Designing a nanobody against a Nonomuraea acyl carrier protein

The target was an acyl carrier protein from an unclassified Nonomuraea, possibly one domain of a longer chain. Its binding site spanned helices and loops, with a largely uncharged patch beside a stretch rich in aspartate and glutamate.

Target sequence: MTDDQITDVLRGHCARVLGVSPAQIGPHTDLREELDADSLDFAELHAVVEDEWGTFADDRLQRVRTVADMAAVIRRHLTAVGG

Starting nanobody (VHH): QVQLVESGGGLVQPGGSLRLSCAASGFIVEFYVFNWYRQVPGQGLEWVTSIGPRGREHYADSVKGRFTVSRDNPKSTVSLQMNSLKPEDTGVYYCMASLRRRGDEQHWGQGTQVTVSS

Structure prediction before any mutation:
Amino acid sequence: MTDDQITDVLRGHCARVLGVSPAQIGPHTDLREELDADSLDFAELHAVVEDEWGTFADDRLQRVRTVADMAAVIRRHLTAVGG
Amino acid sequence: QVQLVESGGGLVQPGGSLRLSCAASGFIVEFYVFNWYRQVPGQGLEWVTSIGPRGREHYADSVKGRFTVSRDNPKSTVSLQMNSLKPEDTGVYYCMASLRRRGDEQHWGQGTQVTVSS
Repeated sequence: MTDDQITDVLRGHCARVLGVSPAQIGPHTDLREELDADSLDFAELHAVVEDEWGTFADDRLQRVRTVADMAAVIRRHLTAVGG
Repeated sequence: QVQLVESGGGLVQPGGSLRLSCAASGFIVEFYVFNWYRQVPGQGLEWVTSIGPRGREHYADSVKGRFTVSRDNPKSTVSLQMNSLKPEDTGVYYCMASLRRRGDEQHWGQGTQVTVSS
């Protein structure tokens, strides 16, 4: 998948988990600070991401709060799994 | 049992103001994000504004500075104050409530018509 495709899918998941419009989510929107995501929201989002792209071997996904940073973690994961 | 009812639409001249209201019943409103969407003739459904459970407001660029969203949880209402209205704002305005962590749970009203014309 391209970075744009990963970002689009991820924005959709974020919007559903947070109950907001995809239009509220830019690539650099801080989901915690700008959209009030809490630890339960992130737990749900991480589970959705792993359902979509597989289980991650490390905790890098848990350390990021934007779509752009999450997409970068996902891309790295897909490269390693495909590898 | 769940119901959202929009009201306050009508015909106004360019530059005018309208206040829309969304009355909610059948659920605990405090936990929901409330959204306003509009259906503009010849265009798809467009997100306009949102207000979160803690009252944080978000606006589409096209309405920022002209529209103000607010919520009154004790009265189970959400309001949209629309100032400096333009013909481009014409459309059917829908209230939508969405619960976090239940991504498929959305409640929609029937809509209220706003017409901005001279």

Every structure here was predicted, and every binding outcome was inferred from those predictions rather than measured. Residues are numbered sequentially along each chain, without an antibody numbering scheme.

In the starting model, the binder's CDR3 loop presented R100 and R101 to the target's acidic stretch, while R56 in CDR2 paired with target D36. On the uncharged patch, binder V33 and S98 lay against target G19, and binder W47, S50 and H58 gathered around target Q24. Each round mutated the best design so far, called the template, and was compared with it.

Round 1. The complex between the target and the S98Y, R101Y variant was predicted to be much weaker than the template's. In CDR3, S98 had rested on target G19, and R101 had formed salt bridges with target D38 and D41. The variant could not be placed reliably on the target. Lost charge or crowding by the aromatic rings could have been responsible.

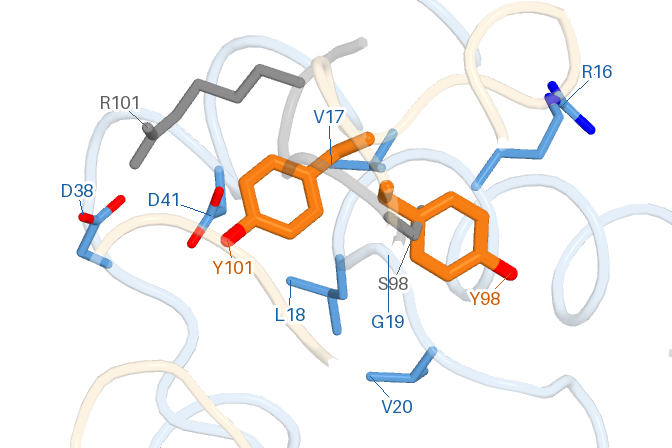
S98Y and R101Y overlaid on the template's pose near target G19, D38 and D41, with old side chains gray, new ones orange and target residues blue. In every panel, a dashed line is a polar contact in that particular model; some don't hold up in repeat predictions, and the text doesn't count them.

Round 2. With G103N and D104W, the binder was predicted to underperform the template by a wide margin. In CDR3, G103 had only grazed target R16, and D104 had no consistent partner. These sparse contacts did not explain why the variant lacked a dependable binding mode, although the loop's preferred shape may have changed.

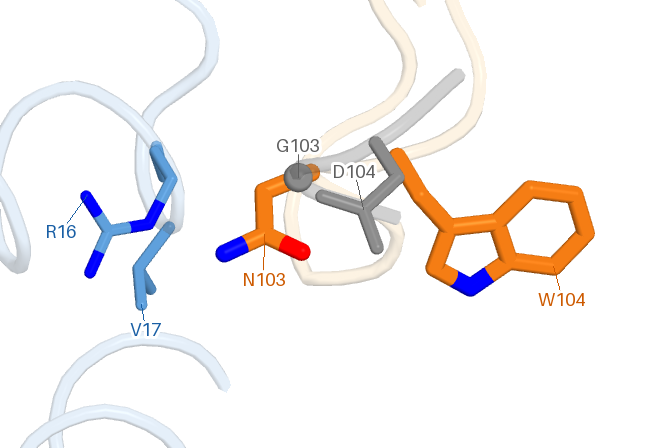
G103N and D104W beside target R16 and V17.

Round 3. Under R56K, R100V and G103D, predicted affinity fell sharply. R56 in CDR2 had paired with target D36. R100 in CDR3 had formed a salt bridge with target D41 and hydrogen bonds to the target backbone at L18, L35 and D36. No trustworthy complex emerged. A valine side chain can make none of those bonds, a plausible cause, but the other two mutations may have contributed.

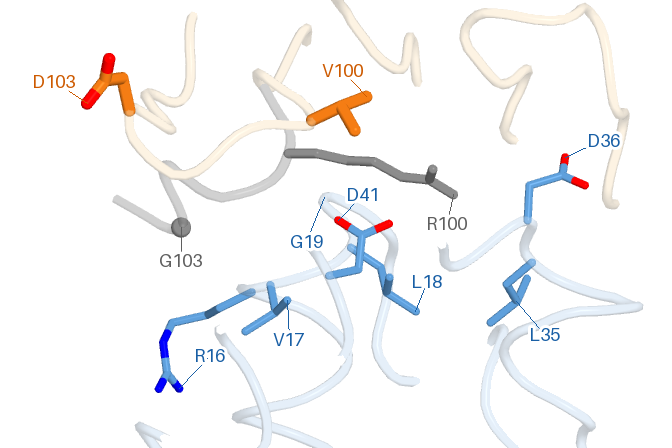
R100V and G103D overlaid on the template's pose near target R16, L18, L35, D36 and D41.

Round 4. The R56T, S98V, G103P variant was expected to bind less avidly than the template. Threonine removed the CDR2 charge that had met target D36, while the CDR3 mutations altered residues beside target G19 and R16. The variant's placement was uncertain, so the missing salt bridge was only one candidate explanation.

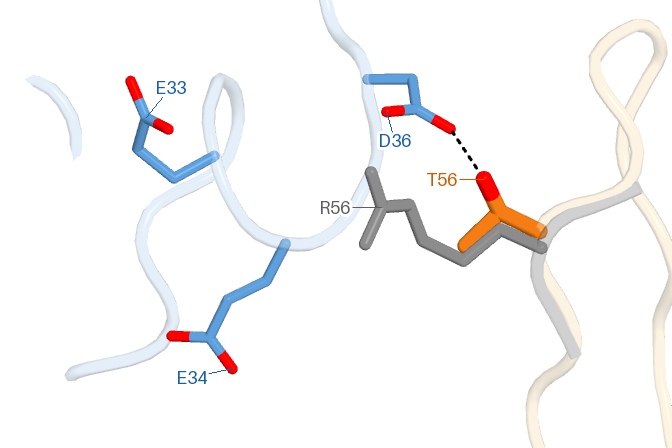
R56T near target E33, E34 and D36.

Round 5. The H58I variant was modelled as holding the target far less tightly than the template did. H58 in CDR2 had leaned on target Q24 and L35, and with isoleucine no clear docking arrangement was found. This single mutation suggested that a branched, wholly nonpolar side chain was a poor neighbour for the target's glutamine amide.

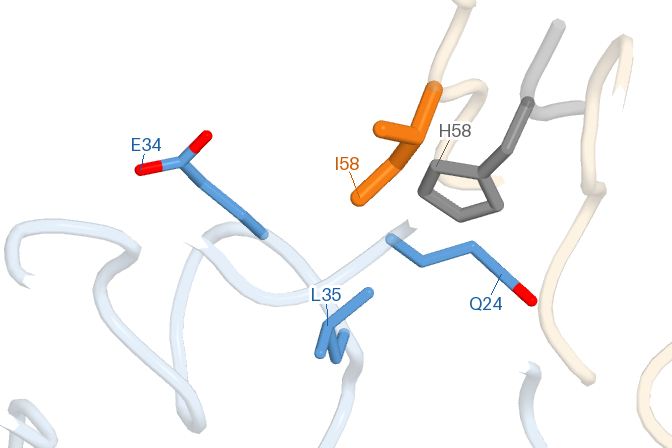
H58I beside target Q24, E34 and L35.

Round 6. Carrying S98V, R100K and R102S in CDR3, the binder greatly underperformed the template in the prediction. S98 had touched target G19, R100 had engaged target D41 and three backbone positions, and R102 had made no lasting contact. The new contacts could not be established. Lysine kept the charge at 100 with fewer hydrogen-bond donors, and serine removed a charge at 102, but no single mutation could be blamed.

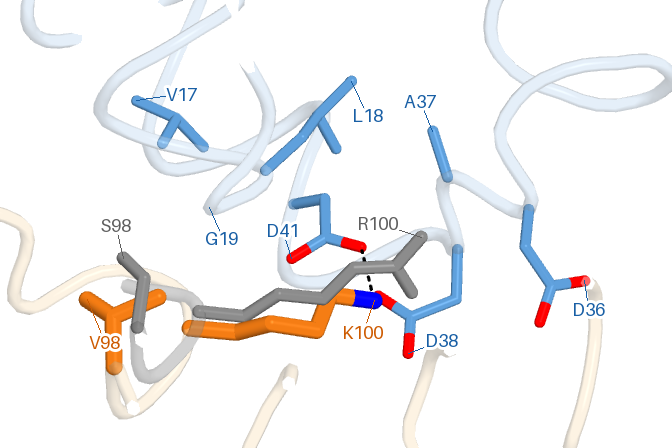
S98V and R100K near target L18, G19, D36, D38 and D41.

Round 7. Under R100F and R101L, computed affinity dropped steeply. Between them, these CDR3 arginines had supplied the salt bridges to target D38 and D41, and the variant had no credible bound position. Two hydrophobic replacements probably left those carboxylates without partners to repay the cost of shedding water.

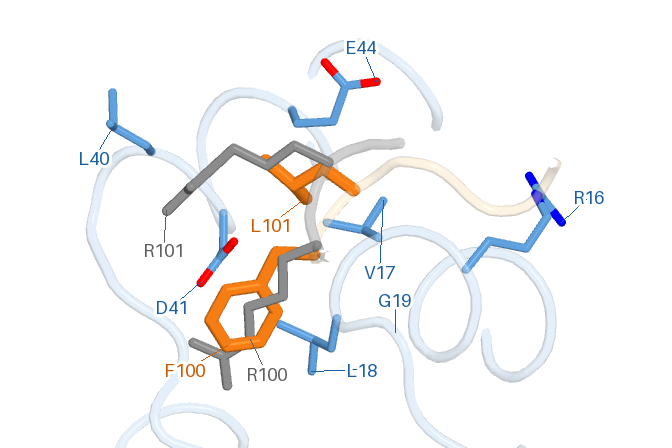
R100F and R101L overlaid on the template's pose near target V17, L18, L40 and D41.

Round 8. The R100L variant was predicted to bind far less avidly than the template. Its orientation on the target was unresolved. Leucine might have imitated the arginine's packing against target L18, but could not replace its salt bridge to target D41 or its side-chain hydrogen bonding. Hydrophobic contact alone therefore seemed insufficient at this CDR3 position.

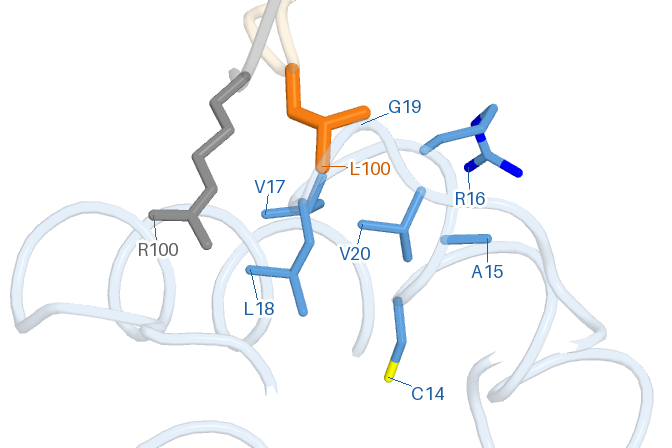
R100L overlaid on the template's pose near target V17, L18 and G19.

Round 9. The complex with the N35K, R56T variant was computed to be much weaker than the template's. Binder N35 in CDR1 had lightly touched target G19, S21 and Q24, and binder R56 had paired with target D36. No reliable arrangement remained. A long, charged lysine may have fitted poorly beside the uncharged patch, or the lost salt bridge may have mattered.

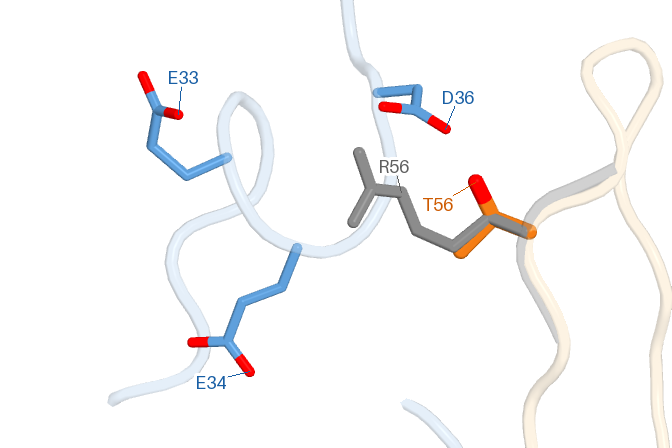
R56T overlaid on the template's pose near target E33, E34 and D36.

Round 10. With V33H, G103E and D104Q, the binder was predicted to fall far short of the template. Binder V33 in CDR1 had sat against target G19, whereas the two CDR3 residues had made little or no contact. The variant could not be docked with confidence. Histidine may have crowded that close approach, although its effect was not isolated.

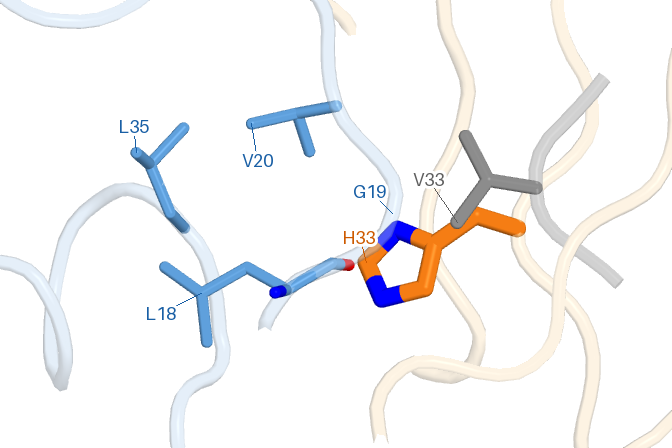
V33H beside target L18, G19, V20 and L35.

Round 11. Under G52L and H58N, predicted affinity went up. In CDR2, G52 had lacked a steady partner, but L52 packed against target L35 and D36. N58 exchanged histidine's packing on target Q24 and L35 for a hydrogen bond to Q24. Elsewhere, binder R101 gained packing on target D41, and binder R100 lost its packing on target D36. Added nonpolar contact, the pairing of two amides, or both could have helped. This variant became the template.

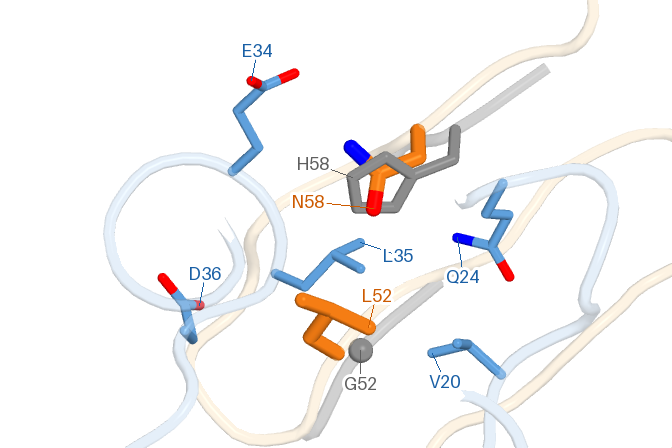
G52L and H58N near target V20, Q24, L35 and D36.

Round 12. The R100P, R101T, G103K variant was expected to bind much less avidly than the new template. It gave up both CDR3 arginines facing target D38 and D41, and had no well-defined binding mode. Proline may also have distorted the loop, while lysine introduced a like charge near target R16.

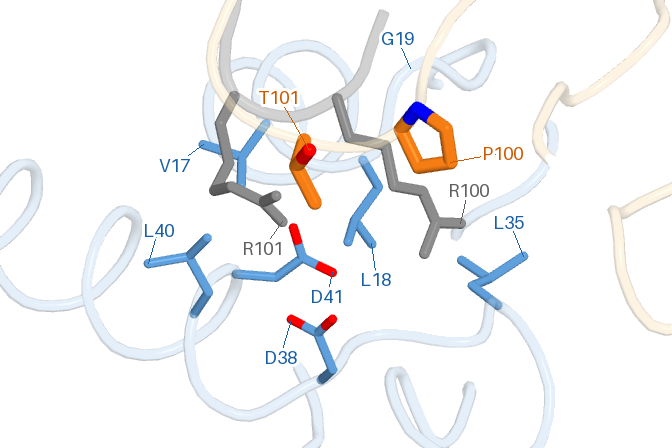
R100P and R101T near target V17, L18, D38 and D41.

Round 13. The complex with the P53A, R100K, G103P variant was predicted to be tighter than the template's. In CDR3, K100 lost arginine's hydrogen bonds to the backbone of target L18 and L35, kept the one to D36, and formed salt bridges with D38 as well as D41. P103 packed against target R16, which glycine had only brushed. In CDR2, A53 just reached target D36, where proline had made no steady contact, and binder R54 gained packing on D36 as binder R56 lost its packing and salt bridge there. The extra charge pairing at 100 or a stiffer CDR3 might have helped. R100K and G103P had each appeared in a losing combination, so context probably mattered. All three mutations were carried forward.

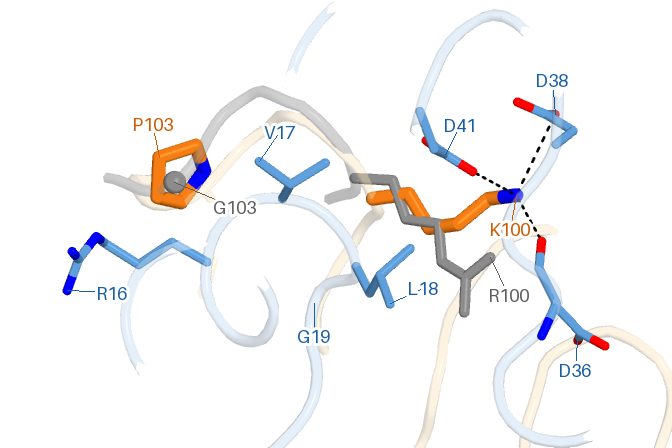
R100K and G103P near target R16, L18, D36, D38 and D41.

Round 14. With S98V alone, the binder was predicted to outperform the template. By this stage S98 in CDR3 both touched target G19 and hydrogen-bonded to its backbone. Valine kept the packing and gave up that bond, while binder N35 gained one to the backbone of the same glycine. A compact nonpolar group apparently suited this surface, something the combinations in rounds 4 and 6 had not revealed. S98V joined the template.

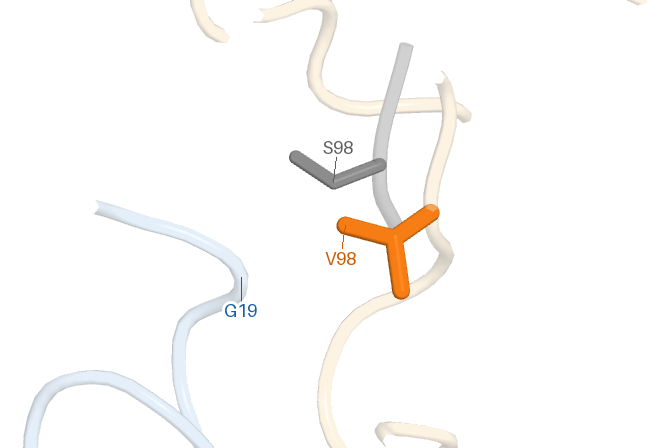
S98V beside target G19.

Round 15. Under R101T, modelled affinity fell a long way. R101 in CDR3 had formed salt bridges with target D38 and D41, lain along target L40, D41 and E44, and made a main-chain hydrogen bond with target V17. The variant found no convincing placement, presumably because short, neutral threonine could not span that acidic surface.

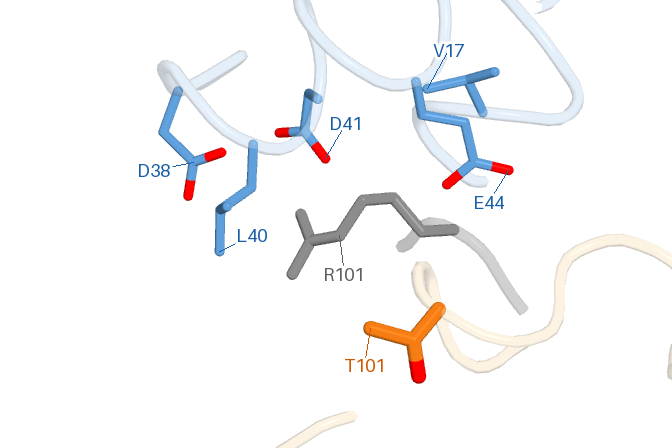
R101T near target V17, D38, L40, D41 and E44.

Round 16. The R54K variant was expected to bind about as well as the template. R54 in CDR2 had packed against target D36, whereas lysine scarcely reached it. That packing seemed to contribute little, at least with the positive charge preserved. The template kept R54.

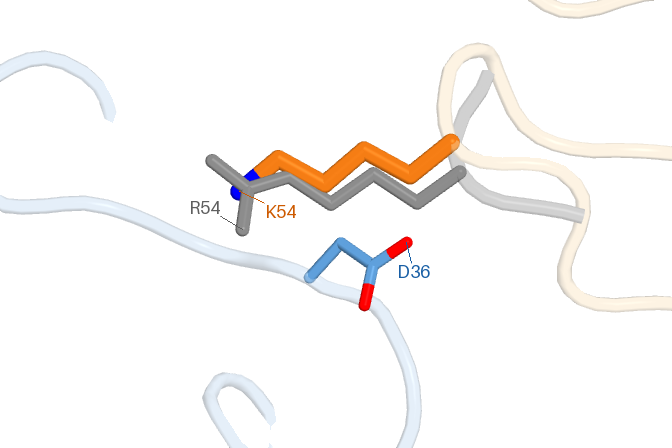
R54K beside target D36.

Round 17. The complex with the R101K variant was predicted to be far weaker than the template's. Lysine retained the charge that had faced target D38 and D41, yet no reliable bound structure resulted. This CDR3 position probably depended on arginine's longer reach and flat guanidinium group, which can donate hydrogen bonds in several directions.

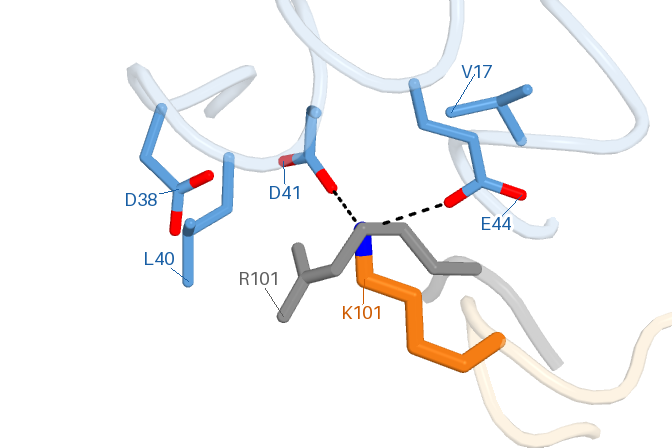
R101K near target V17, D38, L40, D41 and E44.

Round 18. Bearing R101D, the binder was computed to perform far below the template. Its position on the target was indeterminate. Aspartate removed this CDR3 residue's salt bridges and would likely have been repelled by target D38, D41 and E44.

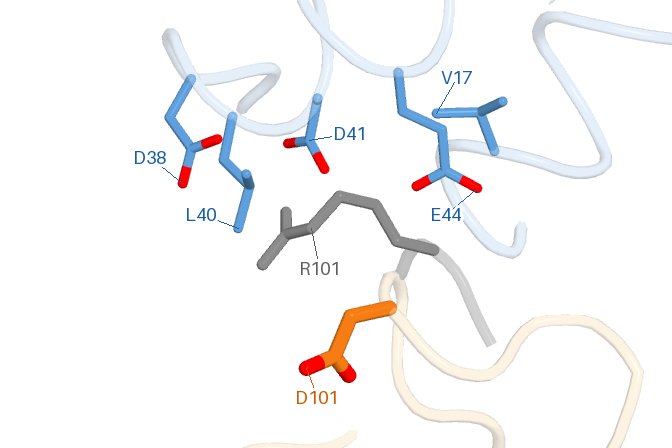
R101D near target D38, L40, D41 and E44.

Round 19. Under N35V, R56M and R101G, predicted affinity went down markedly. Binder N35 had hydrogen-bonded to the backbone of target G19, and binder R56 by now did the same at target E33 and E34. With R101 also gone, all three CDRs lost a polar side chain, and no dependable complex was obtained. The single mutations at 101 suggested that losing this arginine could have been enough.

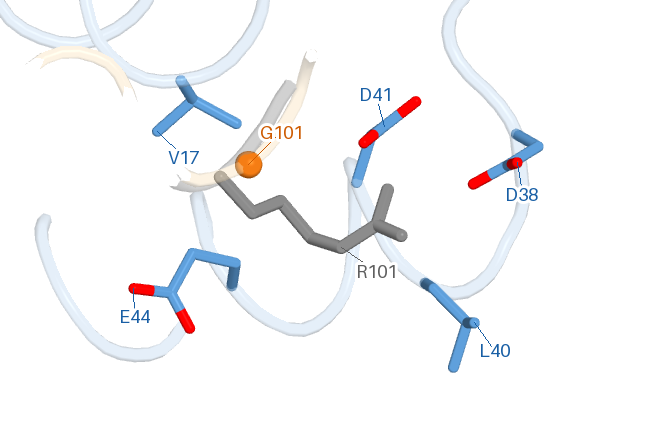
R101G near target V17, D38, L40 and D41.

The best design overall came from round 14. It carried G52L, P53A, H58N, S98V, R100K and G103P, and was predicted to bind far better than the starting nanobody, with moderate confidence in its modelled interface.

Final sequence: QVQLVESGGGLVQPGGSLRLSCAASGFIVEFYVFNWYRQVPGQGLEWVTSILARGRENYADSVKGRFTVSRDNPKSTVSLQMNSLKPEDTGVYYCMAVLKRRPDEQHWGQGTQVTVSS

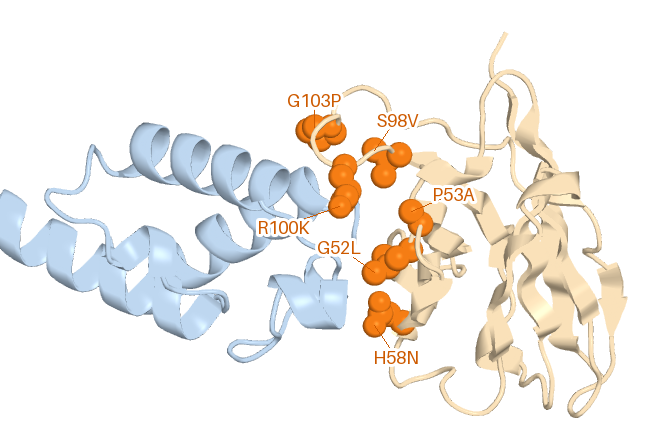
The whole final complex, with the target pale blue, the binder pale orange and the side chains that differ from the start as orange spheres.

Above all, the predictions favored two positive CDR3 side chains facing target D38 and D41. Binder position 101 called for arginine, since even lysine was a large setback. Position 100 accommodated arginine or, in a suitable combination, lysine. Nearby, they favored a compact valine at binder 98 against target G19, and the best design placed proline at 103 against target R16, though that mutation was never tested alone.

In CDR2, the favored pairing was leucine at 52, covering target L35 and D36, with asparagine at 58, hydrogen-bonding to target Q24. Binder S50 also bonded to that glutamine, and framework W47 covered target S21, A23 and Q24. Binder N35 and R56 supplied hydrogen bonds to the target backbone, while position 54 took arginine or lysine about equally well. The predictions argued against replacing binder R101, putting a hydrophobic residue at 100, or using isoleucine at 58. Larger side chains at binder 33, 35 and 98, close to target G19, also looked unfavorable, although that evidence came only from combined mutations.